Mutational analysis of a minibinder against glycine cleavage system H protein

The target was glycine cleavage system H protein: MSLPTDRKYTESHEWVQAEGDVFVVGITDNAQEQLGDLVFVGDVKVGATLKAGETAGVVESVKAASDIYAPVDGEIVAFNDELEANPSLINESAYTAWIFKIKPANAADLDKLLDAAGYQAVAG

The starting binder had the sequence: VRPREDYPYGLPPGFPEARRKAAVERIRERQRELFAAKIPNAEEELRRFRREVLRKAIEEARQ

Backbone model:
């Protein structure tokens, strides 16, 4: 399926969508396909202030654990707790199954991220 | 996402597909049971269970 064009992307395969004063963050189909069957999503510390590129959470498949990164500087304000019982939602619908919400330190940082075409070029 | 360098409980590359699928199904079934029953410390119990399932799968594949 084609990449959604209504959001931004990072080179490390996070998608980012503005929702009011926060950014909603998940991982792309490219990422969930490479990870395989997810069995854990968590270690998201609501209330933590992070810089772009710092670990915001963890996803685990039966093959590996991977860090999920903060796409911008900001404060983690929500974790999608449906993923505690059902991490497979990411495998099923990566662009709906958001993982965390971050309140950006600077909302204009969204414009520094990749659009769908830019991400497609990097993801190959 | 970037893979962590040390994930000692992960299945190795090339692990038999049928064994991988069986392990995944066992882990996911247990996950649903624990959250449906609202078990206190469900996350910690799942971590222990997941580690044990994967450890046994690796051991069985080497025999």
């Amino acid at each position: 399926m084609s990449l959604p064009t209504d959001r931004k992307y990072t080179e490390s395969h996070e998608w980012v969508q503005a929702e009011g004063d926060v950014f909603v963050v998940g991982i792309t189909d490219n990422a969930q396909e490479q990870l395989g069957d997810l069995v854990f999503v968590g270690d998201v510390k609501v209330g933590a202030t992070l810089k772009a590129g710092e670990t915001a959470g963890v996803v685990e498949s039966v093959k590996a654990a991977s860090d999920i990164y903060a796409p911008v500087d900001g404060e983690i304000v929500a974790f999608n707790d449906e993923l505690e019982a059902n991490p497979s939602l990411i495998n099923e619908s990566a662009y709906t199954a958001w993982i965390f919400k971050i309140k950006p330190a600077n909302a204009a940082d969204l414009d520094k991220l990749l659009d769908a075409a830019g991400y497609q070029a990097v993801a190959g | 996402v970037r893979p962590r360098e040390d994930y000692p409980y992960g299945l190795p590359p090339g692990f038999p597909e049928a064994r991988r699928k069986a392990a995944v199904e066992r882990i996911r079934e247990r996950q649903r049971e624990l959250f449906a029953a609202k078990i206190p410390n469900a996350e910690e119990e799942l971590r222990r269970f997941r580690r044990e399932v994967l450890r046994k799968a690796i051991e069985e594949a080497r025999q």

Nothing was measured experimentally; all structures and binding effects were computational predictions.

Carrying the loop mutations P3I, R4K and Y9P, the binder was predicted to attach about as firmly as before. Neither sequence could be placed reliably on the target, so contacts could not be compared. The starting design remained the incumbent, the best design so far and the parent of the next mutant.

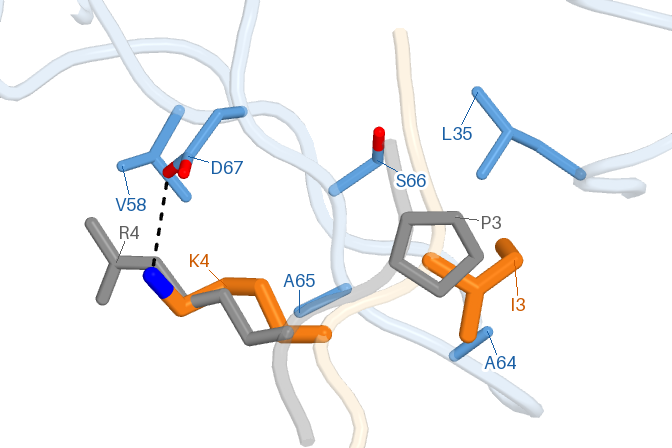
R4K and P3I near target Val58, Ala65 and Asp67, with old side chains gray, new ones orange and target residues blue. These views use one predicted model apiece and draw its polar contacts as dashes; the description keeps to bonds found in a majority of the models.

The mutant combining V1Y and R4E in the loop with R50E in the second helix was expected to bind less tightly than the incumbent. Replacing two arginines with glutamates made the binder more negative, which may have suited this acidic target poorly, although no dependable structure supported that inference.

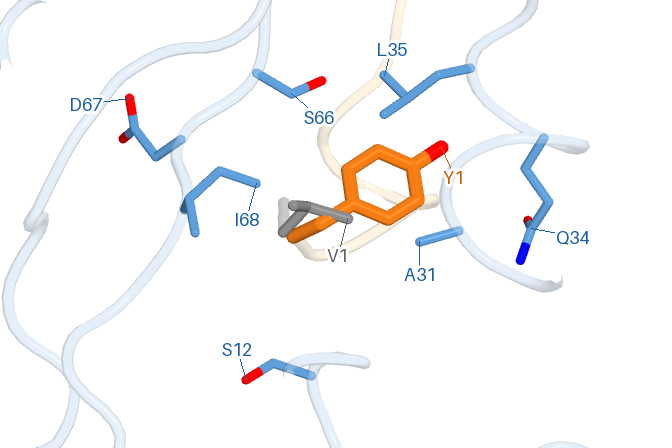
V1Y beside target Ser12, Asp67 and Ile68.

The V24H mutant, altered in the first helix, engaged the target less strongly in the calculations. Its binding geometry was also uncertain, leaving the loss unexplained.

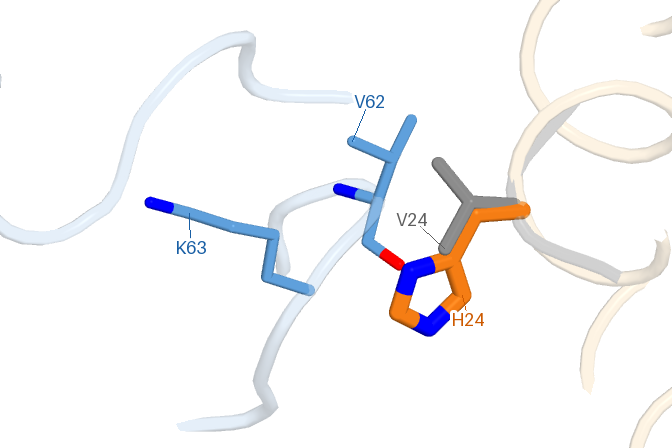
V24H near target Val62 and Lys63, with the old binder superimposed on the new pose.

The sequence containing G10I was predicted to bind more tightly and became the incumbent. A well-defined complex emerged, with Ile10 in the binder's loop resting against target Val62 and Lys63. Isoleucine probably supplied nonpolar surface that glycine lacked, and may also have restrained the loop.

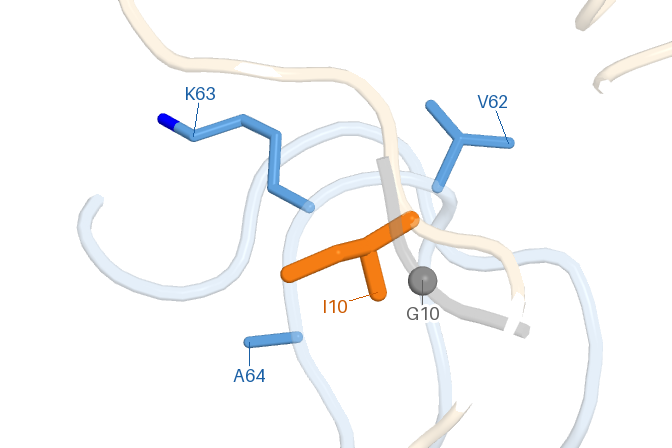
G10I beside target Val62, Lys63 and Ala64.

Introduced into the incumbent, E43A produced a loss in computed binding. Glu43, in the binder's second helix, had lain against target Phe40, close to the like charge of target Asp43. Alanine removed that repulsion, yet the binder's placement became uncertain, suggesting that the longer side chain had been useful.

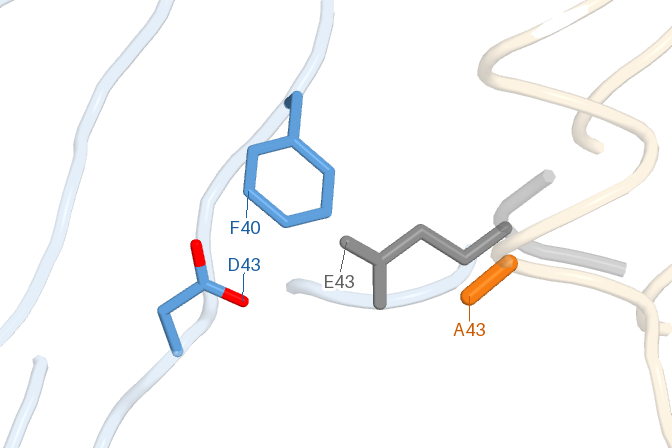
E43A beside target Phe40 and Asp43.

The modelled interaction of the Q31N mutant kept roughly the strength of the incumbent, which was retained. In the first helix, the shorter amide preserved hydrogen bonds to the backbone of target Val39 and Glu84 and contact with Ala85, but no longer reached Pro87. Elsewhere, changes included a new salt bridge from binder Arg47 to target Asp43 and lost packing of binder Arg50 against target Val39, which may have offset each other.

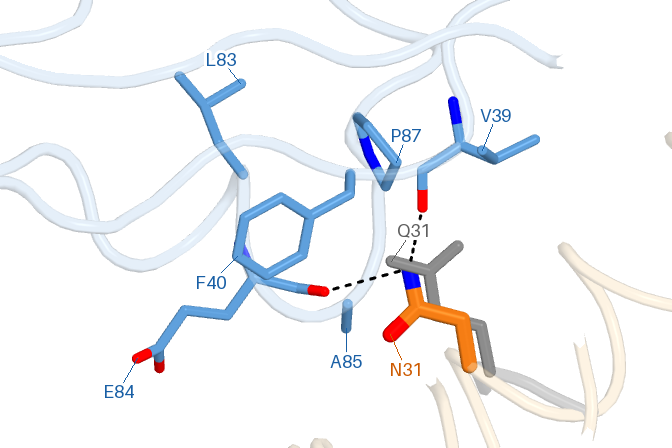
Q31N among target Val39, Glu84, Ala85 and Pro87.

With Y7F, L11F and V24D, the binder was predicted to attach far less firmly, and it had no reliable placement. Binder Tyr7 lost the hydroxyl that had bonded to the backbone of target Ser61, while a bulkier ring replaced binder Leu11 against target Val62. Binder Val24 had touched target Asp37 and Val62, so aspartate there plausibly brought repulsion and a buried charge. Any of these changes could have been responsible.

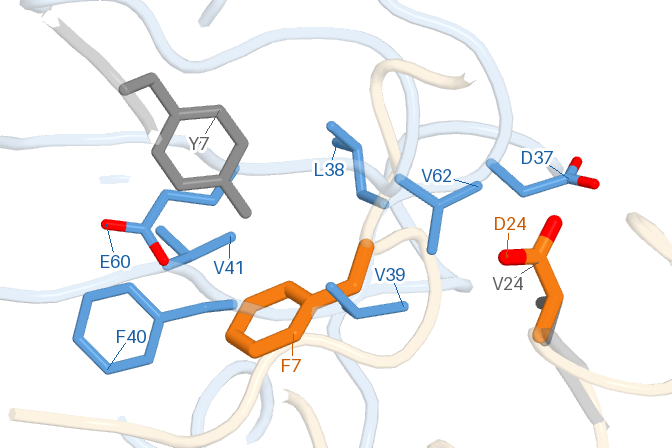
Y7F and V24D near target Asp37, Glu60 and Val62, with the mutant superimposed on the earlier design's pose.

The mutant pairing R4K with F35Y was expected to bind more tightly, and both mutations were carried forward. The contacts did not explain the gain. Binder Arg4 had touched target Val58 and Ala65 and formed a salt bridge with Asp67, whereas the lysine found no stable partner. Tyr35, in the binder's first helix, met target Glu84 and Ala85 just as phenylalanine had.

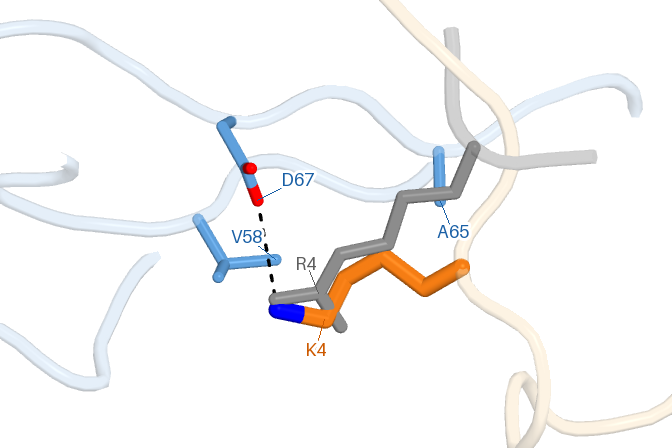
R4K beside target Val58, Ala65 and Asp67.

The L11W mutant engaged the target less strongly in the model. Both residues lay against target Val62 and shared a main-chain hydrogen bond with it, so the contacts gave no clear cause. The indole may simply have been too large for this loop position.

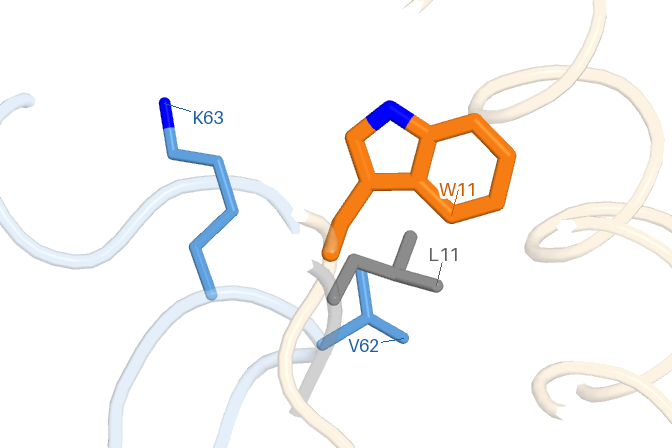
L11W beside target Val62 and Lys63.

The sequence containing R2K, I10P and E43K was predicted to bind more loosely. This was despite new contacts, including binder Lys2 against target Tyr69 and a salt bridge from binder Lys43 to target Asp43. Binder Pro10 gave up the isoleucine's packing against target Lys63 and only grazed Val62, a possible cause that this combination could not isolate.

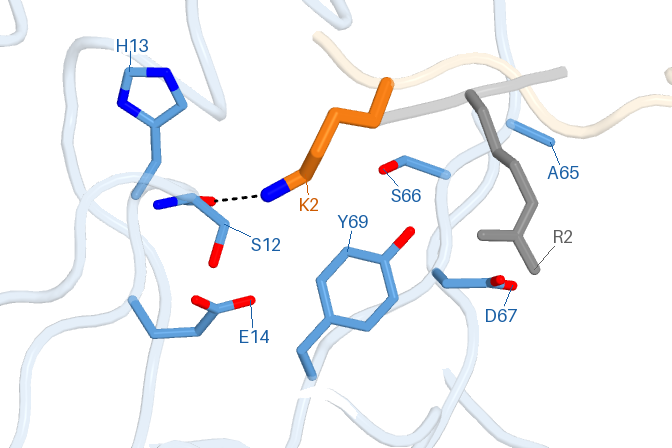
R2K near target Ser66, Asp67 and Tyr69.

Placed in the incumbent, I10Q reduced computed binding. Glutamine still lay against target Lys63 and added a hydrogen bond to its backbone. That bond perhaps failed to repay the cost of taking an amide out of water, consistent with a preference for a branched, nonpolar side chain here.

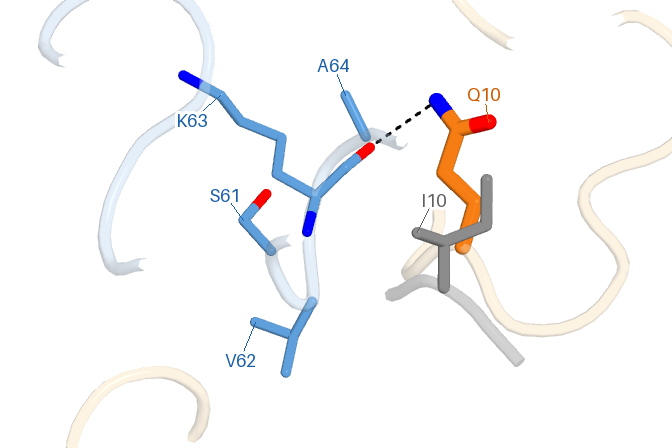
I10Q beside target Val62, Lys63 and Ala64.

The predicted interaction of the mutant bearing L11I and I27V lost much of the incumbent's strength, and no trustworthy complex was obtained. Binder Leu11 had covered target Val62, and binder Ile27, in the first helix, had met target Val39. Moving one branch point and removing one carbon were modest changes, suggesting that at least one site demanded a close fit.

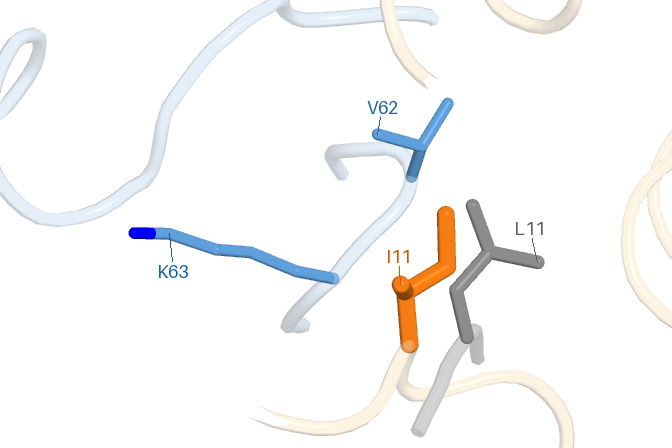
L11I beside target Val62 and Lys63.

Carrying R2E and R28W, the binder was expected to hold the target far less firmly, and its position became uncertain. Binder Arg2 had only brushed the surface, but Arg28, in the first helix, had hydrogen-bonded to target Asn91 and the backbone of Leu38 while touching Ser88. Tryptophan probably could not reproduce that network, though glutamate near the acidic target may also have contributed.

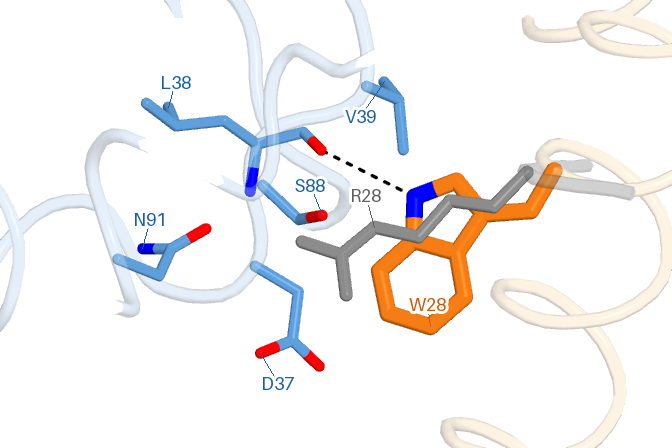
R28W among target Leu38, Ser88 and Asn91.

The mutant with R28D and E43Q was computed to bind far less tightly and likewise lacked a dependable placement. Glutamine removed a negative charge near target Asp43, but aspartate introduced one near target Asp37 and could not donate the arginine's hydrogen bonds. The latter seemed the likelier cause, although the two were not separated.

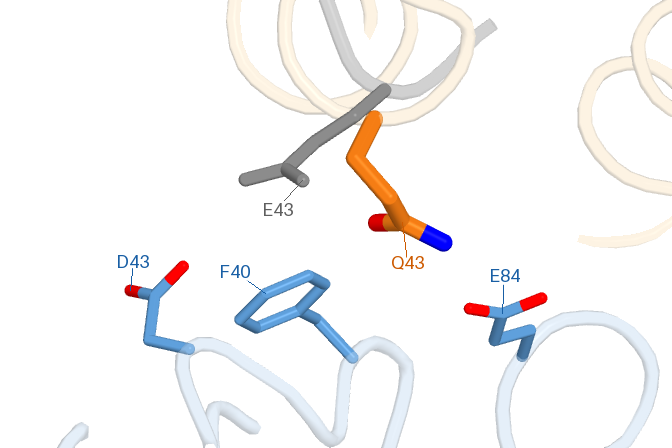
E43Q near target Phe40, Asp43 and Glu84.

The mutant combining K4T, R32F and R47V engaged the target far less strongly in the calculations, with no well-defined complex. Binder Lys4 had lacked a stable partner and Arg32 had merely skimmed target Ala85 and Asn86, whereas binder Arg47 had formed a salt bridge with target Glu60. Losing that bridge, or three positive charges at once, could have explained the result.

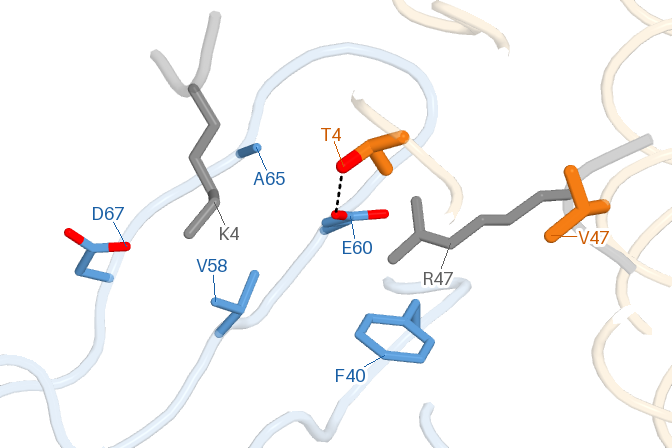
R47V and K4T near target Phe40, Glu60 and Asp67.

The sequence containing R2K, A23I and Q31N was predicted to bind far more tightly and became the incumbent. Where arginine had made only glancing contact, binder Lys2 paired its backbone with that of target Asp67 and lay against Tyr69. Next to it, binder Val1 gained hydrogen bonds to target Ser12 and Glu14. In the binder's first helix, Ile23 just reached target Val62, while Asn31 kept the bond to the backbone of target Val39 but lost that to Glu84. No single mutation could be credited from this comparison.

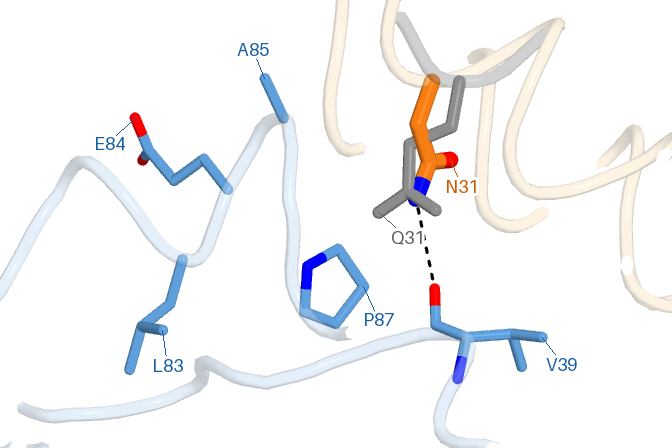
Q31N near target Val39, Glu84 and Ala85.

Introduced into this incumbent, the reversion N31Q produced a large loss in predicted binding. The longer amide bonded to the backbone of target Glu84 instead of Val39 and touched Pro87, while contacts shifted elsewhere. Asparagine therefore mattered here, although the same exchange had earlier been neutral. One interpretation was that the bond to target Val39 counted, since both amides had made it in the earlier background.

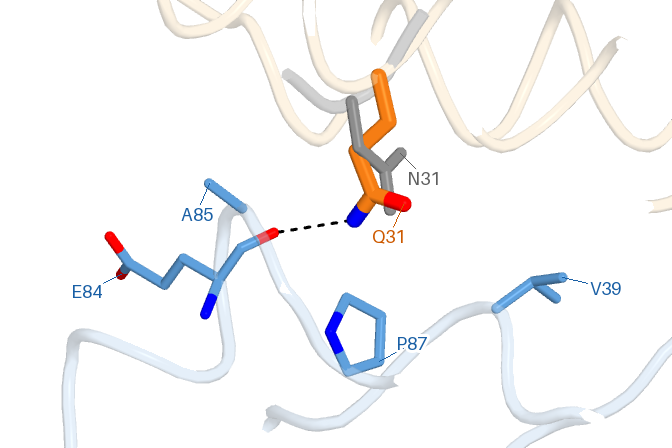
N31Q among target Val39, Glu84, Ala85 and Pro87.

The modelled interaction of the R20V mutant was much weaker than the incumbent's. Arg20, in the binder's first helix, had formed a salt bridge with target Asp37 while lying against Val62. Valine did neither and touched target Lys63 instead, suggesting that the position needed both reach and positive charge.

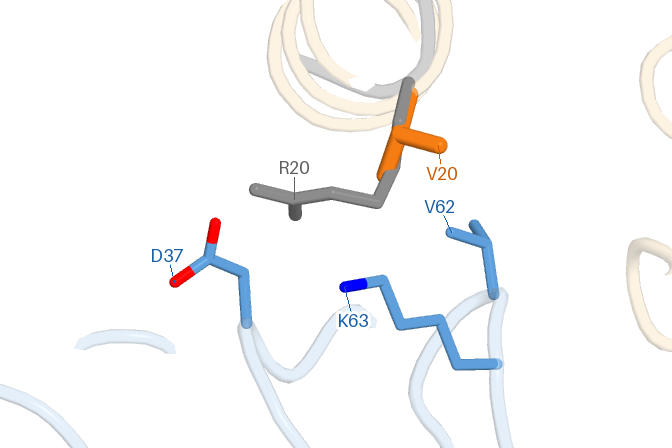
R20V near target Asp37, Val62 and Lys63.

With Y7Q and R28L, the binder was predicted to attach far less firmly. Binder Gln7 kept contact with target Ala65 but lost the tyrosine's hydrogen bond and packing with Glu60. Binder Leu28 met target Val39 and Pro87 but could not replace the hydrogen bonds to Leu38 and Asn91. Either loss may have been decisive.

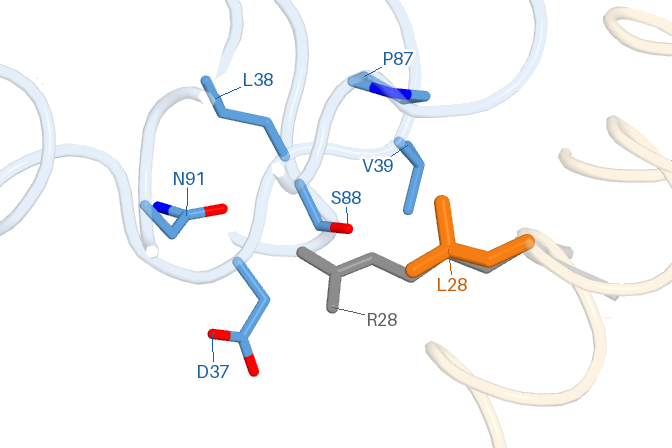
R28L among target Leu38, Val39, Pro87 and Asn91.

The best design overall carried R2K, R4K, G10I, A23I, Q31N and F35Y, and was predicted to bind far better than the starting design, through a confidently modelled interface. Its sequence was: VKPKEDYPYILPPGFPEARRKAIVERIRERNRELYAAKIPNAEEELRRFRREVLRKAIEEARQ

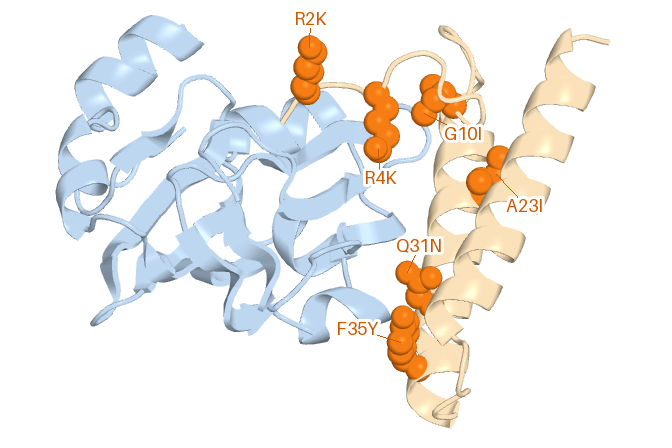
The final complex, with the target pale blue, the binder pale orange and side chains differing from the start as orange spheres.

Taken together, the predictions favored closely fitting nonpolar side chains around target Val39, Val62 and Lys63, supplied by binder Ile10, Leu11, Val24 and Ile27. Glycine or glutamine at binder position 10, tryptophan at 11 and histidine at 24 each fared worse. The binder's N-terminus added backbone hydrogen bonds through Val1, Lys2 and Lys4, the last also forming a salt bridge with target Asp67 in the final complex.

Around that patch, the predictions favored positive charges and hydrogen-bond donors of suitable length. Single mutations supported binder Arg20, facing target Asp37, and binder Asn31, facing the backbone of target Val39. Support for the binder's Tyr7 and Arg28 came only from combined mutations. Replacing basic residues with neutral or acidic ones was generally disfavored, but so was trimming binder Glu43 to alanine beside target Phe40, suggesting that packing should not be sacrificed merely to relieve a like charge.